Reading a nanobody interface with a DUF2093 protein

The nanobody covers a patch of a DUF2093 domain-containing protein made of loops, short strands and helical turns, where hydrophobic side chains lie beside exposed backbone and acidic residues. Structures and outcomes here are computed rather than measured, with each effect judged from a prediction of the interface.

Target: MNRFEGSGNREAKIRYLDGDFQIVLPGSHVTCATSGKLIPLDELRYWSVARQEPYADAEASFEGDKRAGILPNQRR

Starting nanobody: QVQLQESGGGLVQAGGSLRLSCAVSGSTSNILYIDWYRQAPGKQRELVASLFKFRQTIYADSVKGRFTITRDNAKNTVYLQMNSLKPEDTAVYYCHALTYVSAGSPDVDDYWGQGTQVTVSS

The predicted pose of the binder on its target:
């Protein structure tokens, strides 16, 4: 049963993949994991598959990698 | 400023098929989803099928494998093909559009059609 109940102004549930994303539950936006900014789905370009996290821009994505400790000279 | 008009509803025997149509007009450039919802008497409106940006389809578990949402770009029309119909599919079916208010904004508007009755006899 879908949770999409009418107004439509809700966070989408998304499965992030290499090169694409899949809508699990429909919604209008997602929330950047590092900045907290709302990201319209038309503008979603950056995400981590491993962390299942969306990012508003390249800087937010880099910050996500930094917090996770996966910069080039780090392990795991 | 989106208008939606459903058609194609009717009475059908269990196991039968119907195709619903939703004619879409007005300002269509910011449409994020075109969806079908349904509402049975005494129940809340529920999502049946969703067409995200004409690329991805999402279906309620109760209709997967039986219903298919498609679009004809030339006619600006979205269809719901309903196969293997069951009495529990009886409901008023509504076309719905979710649109962004403007580019770059997460704010959305909802637009609803008037509904078309589908009745599936046992």

Numbering runs sequentially along each chain, not by an antibody scheme. All mutations are in the nanobody, and each design is compared with the current lead, initially the starting sequence.

Problem: K53 in CDR2 forms a salt bridge with target D42, and V108 in CDR3 rests on target S28. What does K53R/V108T do?

Solution: Predicted affinity is essentially unchanged, and the lead stays. Arginine preserves the charge and the bridge, while T108 only grazes target N9 and S28.

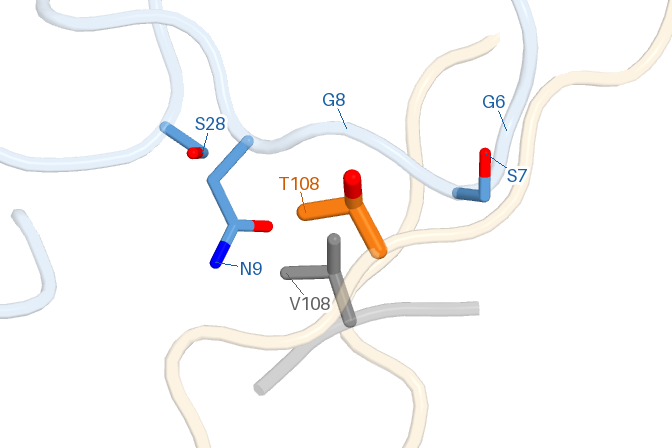
V108T near target N9 and S28, with the old side chain gray, the new one orange and target residues blue. Only one of the repeated predictions is pictured each time, with dashes for its possible hydrogen bonds; the description keeps to bonds found in a majority of the models.

Problem: I58 in CDR2 packs against target I23, and S105 in CDR3 brushes target P40. How does I58N/S105V fare?

Solution: It is predicted to impair binding. N58 hydrogen-bonds to the target I23 backbone, and V105 remains peripheral. The polar bond may not repay the lost hydrophobic contact.

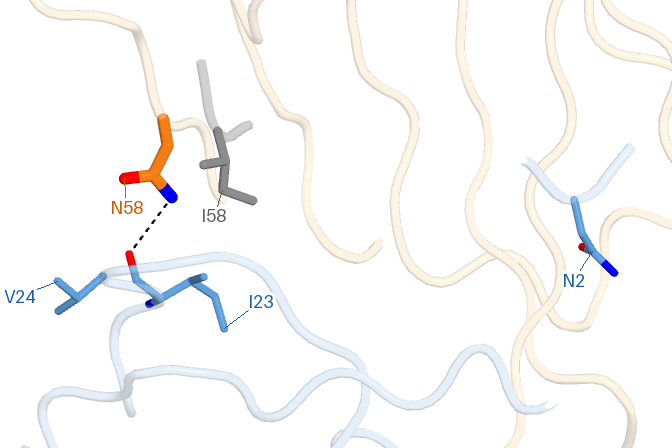
I58N beside target I23 and V24.

Problem: L32 in CDR1 lies against target S28, and S50 in CDR2 grazes target P26. What follows from L32V/S50R?

Solution: Predicted affinity falls sharply, and no reliable complex emerges. A charge beside the target's nonpolar proline may be costly, though the shorter residue 32 could contribute.

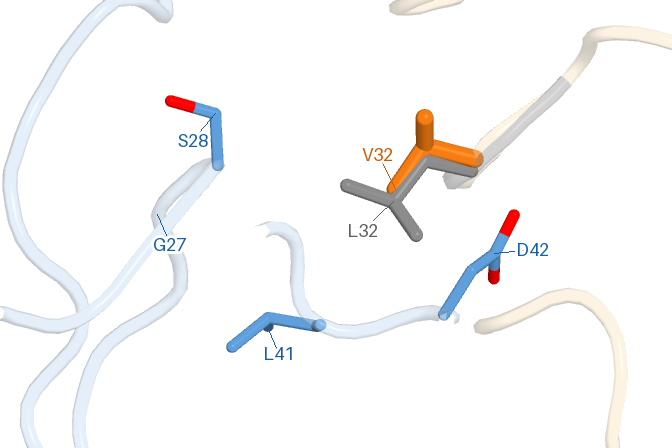
L32V, overlaid on the lead's pose, near target G27 and S28.

Problem: Y100 in CDR3 packs on target P40 and D42 and hydrogen-bonds to the backbone of target S28 and L41. What if it changes along with K53, the partner of target D42, in K53Y/Y100R?

Solution: The pair is predicted to impair binding severely. R100 takes over the salt bridge, Y53 makes no stable contact, and nanobody P106 leaves target P40. A charge pair apparently cannot replace the tyrosine's packing and backbone bonds.

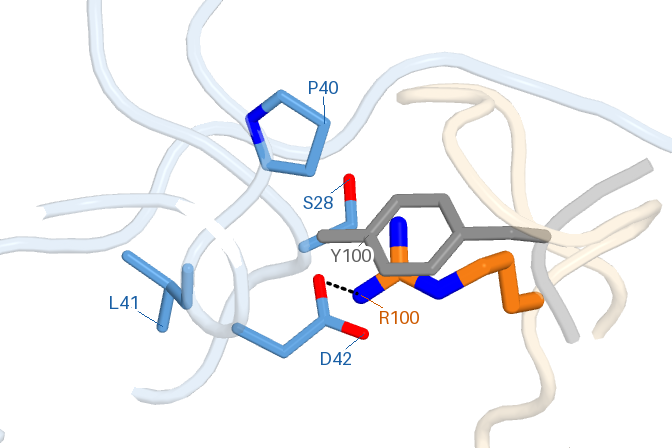
Y100R among target S28, P40, L41 and D42.

Problem: Y33 in CDR1 covers target P26 and G27 and bonds to the G27 backbone, while L98 in CDR3 skims target F4 and S28. What does Y33V/L98W do?

Solution: Predicted affinity drops steeply, leaving no trustworthy pose. Valine lacks the ring and hydroxyl, and tryptophan may crowd the interface.

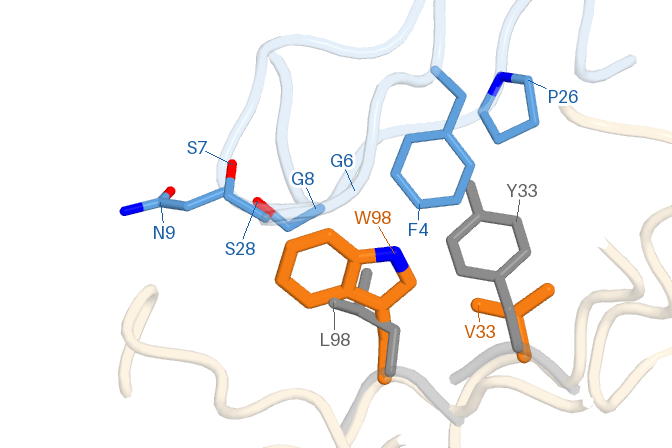
Y33V/L98W, overlaid on the lead's pose, near target F4, P26 and S28.

Problem: Q56 in CDR2 hydrogen-bonds to the target strand's backbone at F21 and I23, and Y100 to the target backbone at S28 and L41. How does Q56F/Y100Q compare?

Solution: It is predicted to impair binding greatly, and the placement becomes uncertain. Phenylalanine cannot make those side-chain hydrogen bonds and glutamine lacks a ring, so either could be responsible.

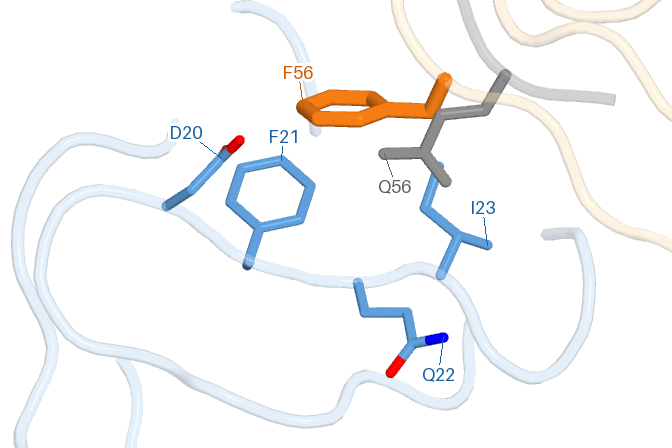
Q56F beside target F21, Q22 and I23.

Problem: Y33 sits on target P26 and G27, and K53 pairs with target D42. What comes of Y33L/K53N?

Solution: A large fall in affinity is predicted, without a dependable pose. Leucine is hydrophobic but cannot bond to target G27, a plausible cause, although the lysine's charge disappears too.

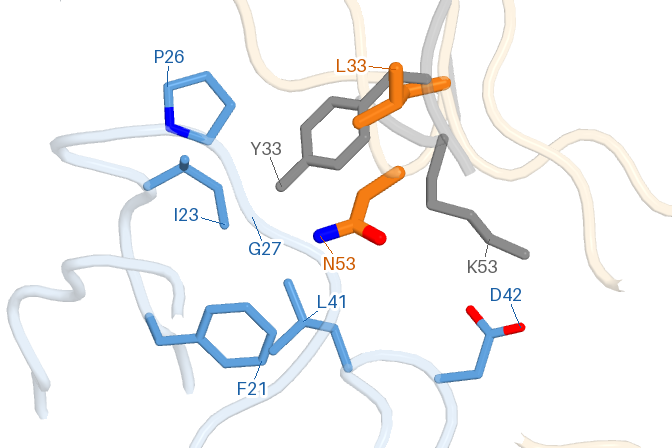
Y33L/K53N, overlaid on the lead's pose, near target P26, G27 and D42.

Problem: Q56 bonds to the target strand, and I58 packs on its I23. What is the effect of Q56W/I58G?

Solution: Predicted affinity falls far, and the model finds no convincing arrangement. Removing a polar link and a hydrophobic contact together probably loosens this edge of CDR2.

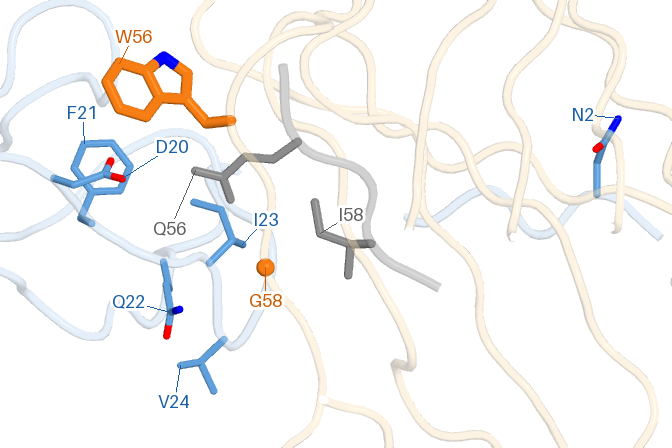
Q56W/I58G along target F21 to V24.

Problem: L32 contacts target S28, and S50 just reaches target P26. What about L32V/S50G?

Solution: This is predicted to impair binding. Neither smaller residue holds a target contact, though nanobody P106 and D107 gain hydrogen bonds to target S28 and N9. The loss is milder than with L32V/S50R, suggesting that arginine adds its own penalty.

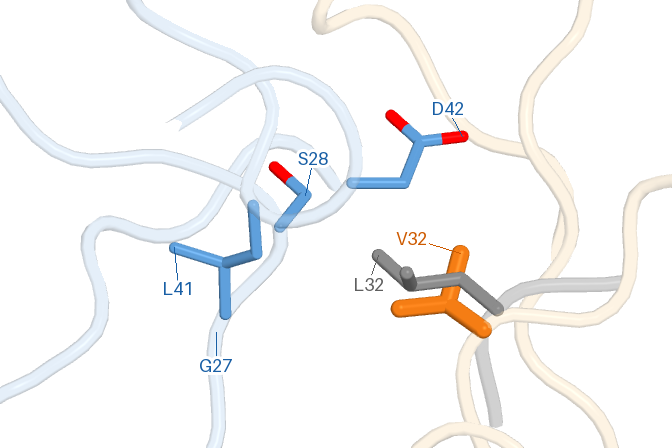
L32V near target S28 and L41.

Problem: F52 in CDR2 nestles among target F21, I23 and L41, near the backbone bonds of nanobody Q56. How does F52W/Q56I do?

Solution: Predicted affinity falls heavily, with no credible pose. The larger ring may fit poorly, but this is also another unfavorable design lacking the glutamine's hydrogen bonds.

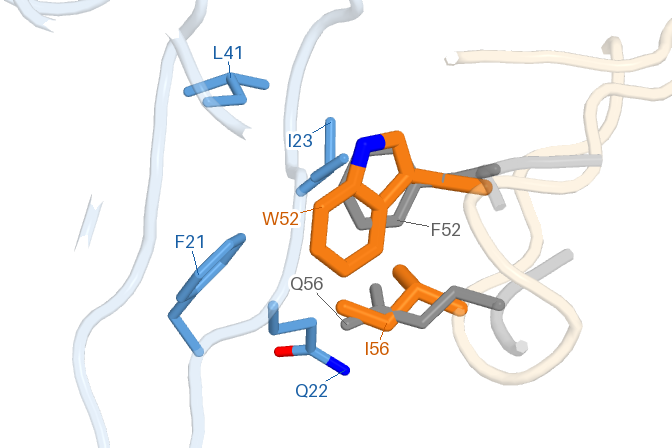
F52W/Q56I against target F21, I23 and L41.

Problem: P106 in CDR3 packs on target H29, L38 and P40, and V108 on target S28. What does P106V/V108T do?

Solution: It is predicted to improve binding and becomes the current lead. V106 packs on target L38 and P40, T108 grazes target G8 and S28, and nanobody L98 gains target S7. Since V108T appeared in a neutral pair, P106V is the likelier cause, perhaps freeing the loop while keeping hydrophobic contact.

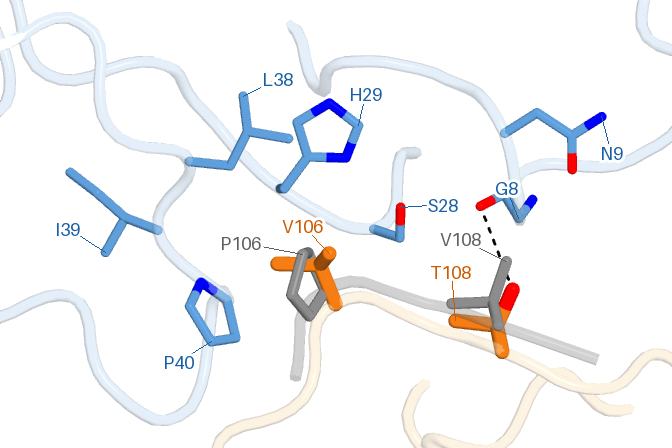
P106V/V108T near target G8, S28, L38 and P40.

Problem: S50 makes only glancing contact with target P26, and F54 in CDR2 has no consistent partner. What follows from S50W/F54M?

Solution: Predicted affinity rises, and both mutations join the lead. W50 spans target F4, I23 and P26, while M54 makes no steady contact, so filling this hydrophobic space probably explains the gain. Nearby, nanobody Y33 gains target I23, and nanobody I58 trades it for target F4.

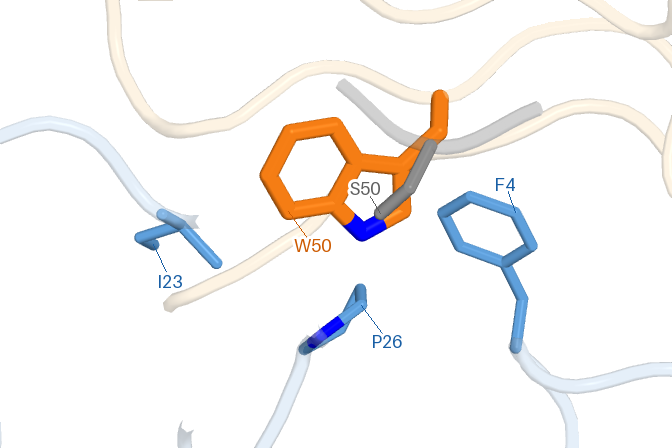
S50W among target F4, I23 and P26.

Problem: Y33 now covers target I23, P26 and G27, and I58 rests on target F4. How does Y33I/I58L fare?

Solution: It is predicted to impair binding badly. The pose shifts, I33 scarcely reaches target G27, and both L58 and nanobody W50 lose target F4. As with valine and leucine at 33, an aliphatic group seems unable to stand in for tyrosine.

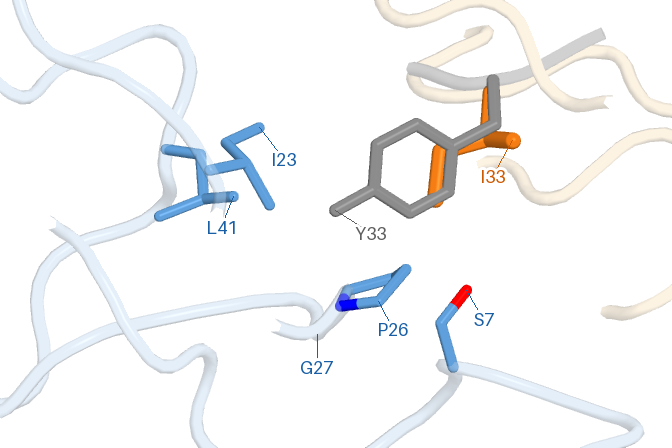
Y33I near target I23, P26 and G27.

Problem: I58 touches target F4, and V106 lies on target H29, L38 and P40. What does I58V/V106L do?

Solution: Predicted affinity falls substantially. L106 keeps target L38 and P40 but loses H29, while V58 and nanobody W50 lose target F4. Leucine may fit less snugly than valine, though the two mutations are not separated.

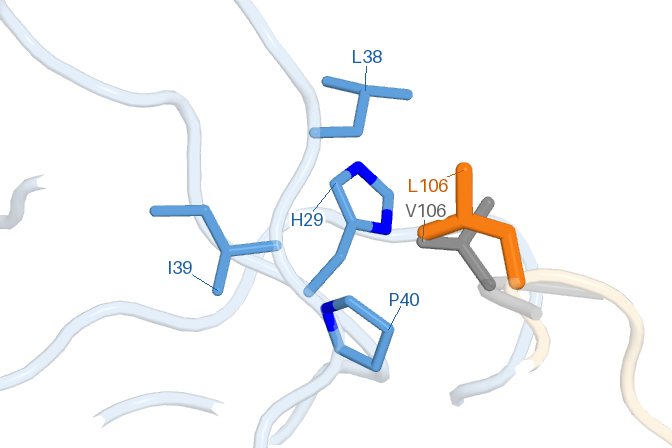
V106L beside target H29, L38 and P40.

Problem: R55 in CDR2 bridges to target D20 and packs on target F21, while L98 packs on target G8. What comes of R55G/L98T?

Solution: The pair is predicted to improve binding and is carried forward. G55 has no lasting contact and T98 only skims target S7 and G8, but nanobody L47 gains packing and a backbone bond with target E5, and nanobody Q56 gains target Q22. Smaller residues may let the surfaces settle together, although the contacts do not show which mutation helps.

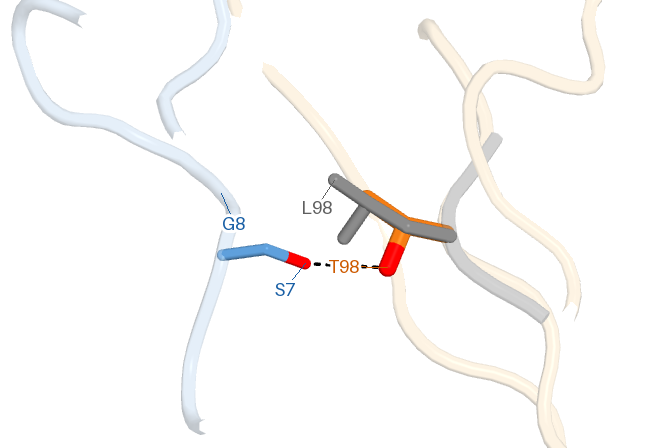
L98T near target S7 and G8.

Problem: K53 both packs and pairs with target D42, and I58 contacts target F4. How does K53S/I58V compare?

Solution: Predicted affinity holds about level, so the lead is retained. S53 gives up the bridge, while V58 keeps target F4. That bridge looks dispensable here, and the tolerance of V58 casts more suspicion on V106L in the earlier pair.

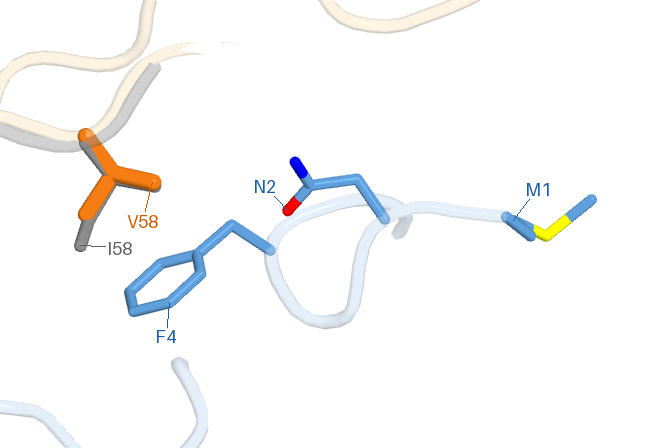
I58V beside target F4.

Problem: F52 packs on target F21, I23 and L41, while V106 covers target H29, L38 and P40 and makes a backbone bond to target S28. What does F52G/V106I do?

Solution: It is predicted to impair binding markedly. G52 has no steady contact, I106 loses target P40, and nanobody L47 releases target E5. Stripping the ring from a hydrophobic cluster is probably the main cost.

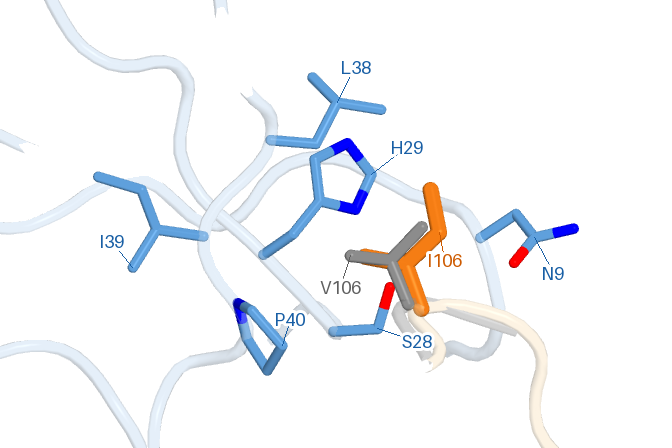
V106I near target S28, H29, L38 and P40.

Problem: S105 brushes target P40, while T108 now packs on target G8 and makes several hydrogen bonds with target N9. What is the effect of S105M/T108N?

Solution: Predicted affinity plunges, and no pose is well supported. Asparagine may not reproduce the threonine's bonding geometry, though methionine could also disturb the loop.

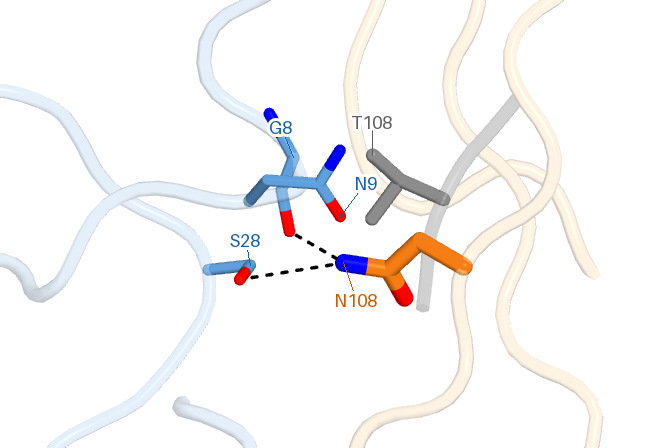
T108N beside target G8 and N9.

Problem: W50 lies across target F4, I23 and P26, and K53 pairs with target D42. How does W50S/K53R fare?

Solution: It is predicted to impair binding strongly. The pose shifts, S50 only grazes target P26, and nanobody L47 and Y37 lose contacts with target F4 and E5 respectively. R53 keeps the bridge and was tolerated before, which points to the missing tryptophan.

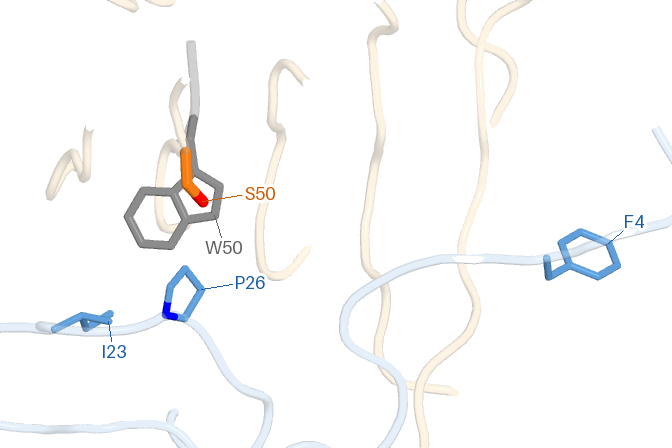
W50S among target F4, I23 and P26.

The best design carries S50W/F54M/R55G/L98T/P106V/V108T. It has a confidently modelled interface and is predicted to bind far better than the start.

Final nanobody: QVQLQESGGGLVQAGGSLRLSCAVSGSTSNILYIDWYRQAPGKQRELVAWLFKMGQTIYADSVKGRFTITRDNAKNTVYLQMNSLKPEDTAVYYCHATTYVSAGSVDTDDYWGQGTQVTVSS

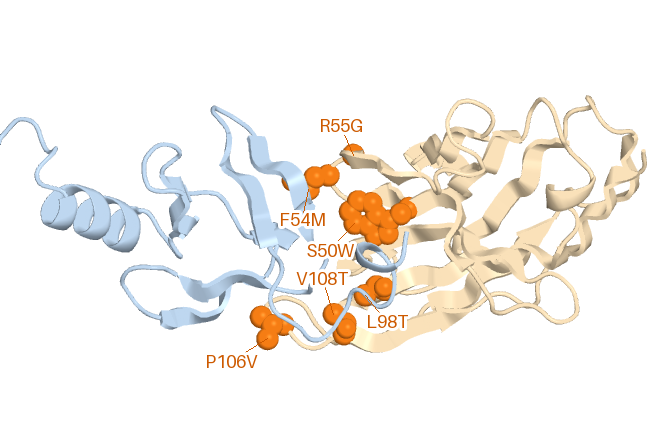
The final complex, with the target pale blue, the nanobody pale orange and side chains that differ from the start as orange spheres.

The predictions favor aromatic coverage of the target's hydrophobic patch: nanobody W50 over target F4, I23 and P26, and nanobody F52 against target F21, I23 and L41. They also favor side chains that both pack and bond to exposed target backbone, with nanobody Y33 at G27, Y100 at S28 and L41, and Q56 at I23. In CDR3, compact V106 suits target H29, L38 and P40, and T108 suits target G8 and N9. Nanobody L47 and isoleucine or valine at 58 cover target F4.

Salt bridges to target D20 and D42 appear optional. Because mutations come in pairs, individual blame remains an inference, but the predictions argue against arginine or a tiny residue at nanobody position 50, larger residues at 106, and replacing Y33, F52, Q56 or Y100.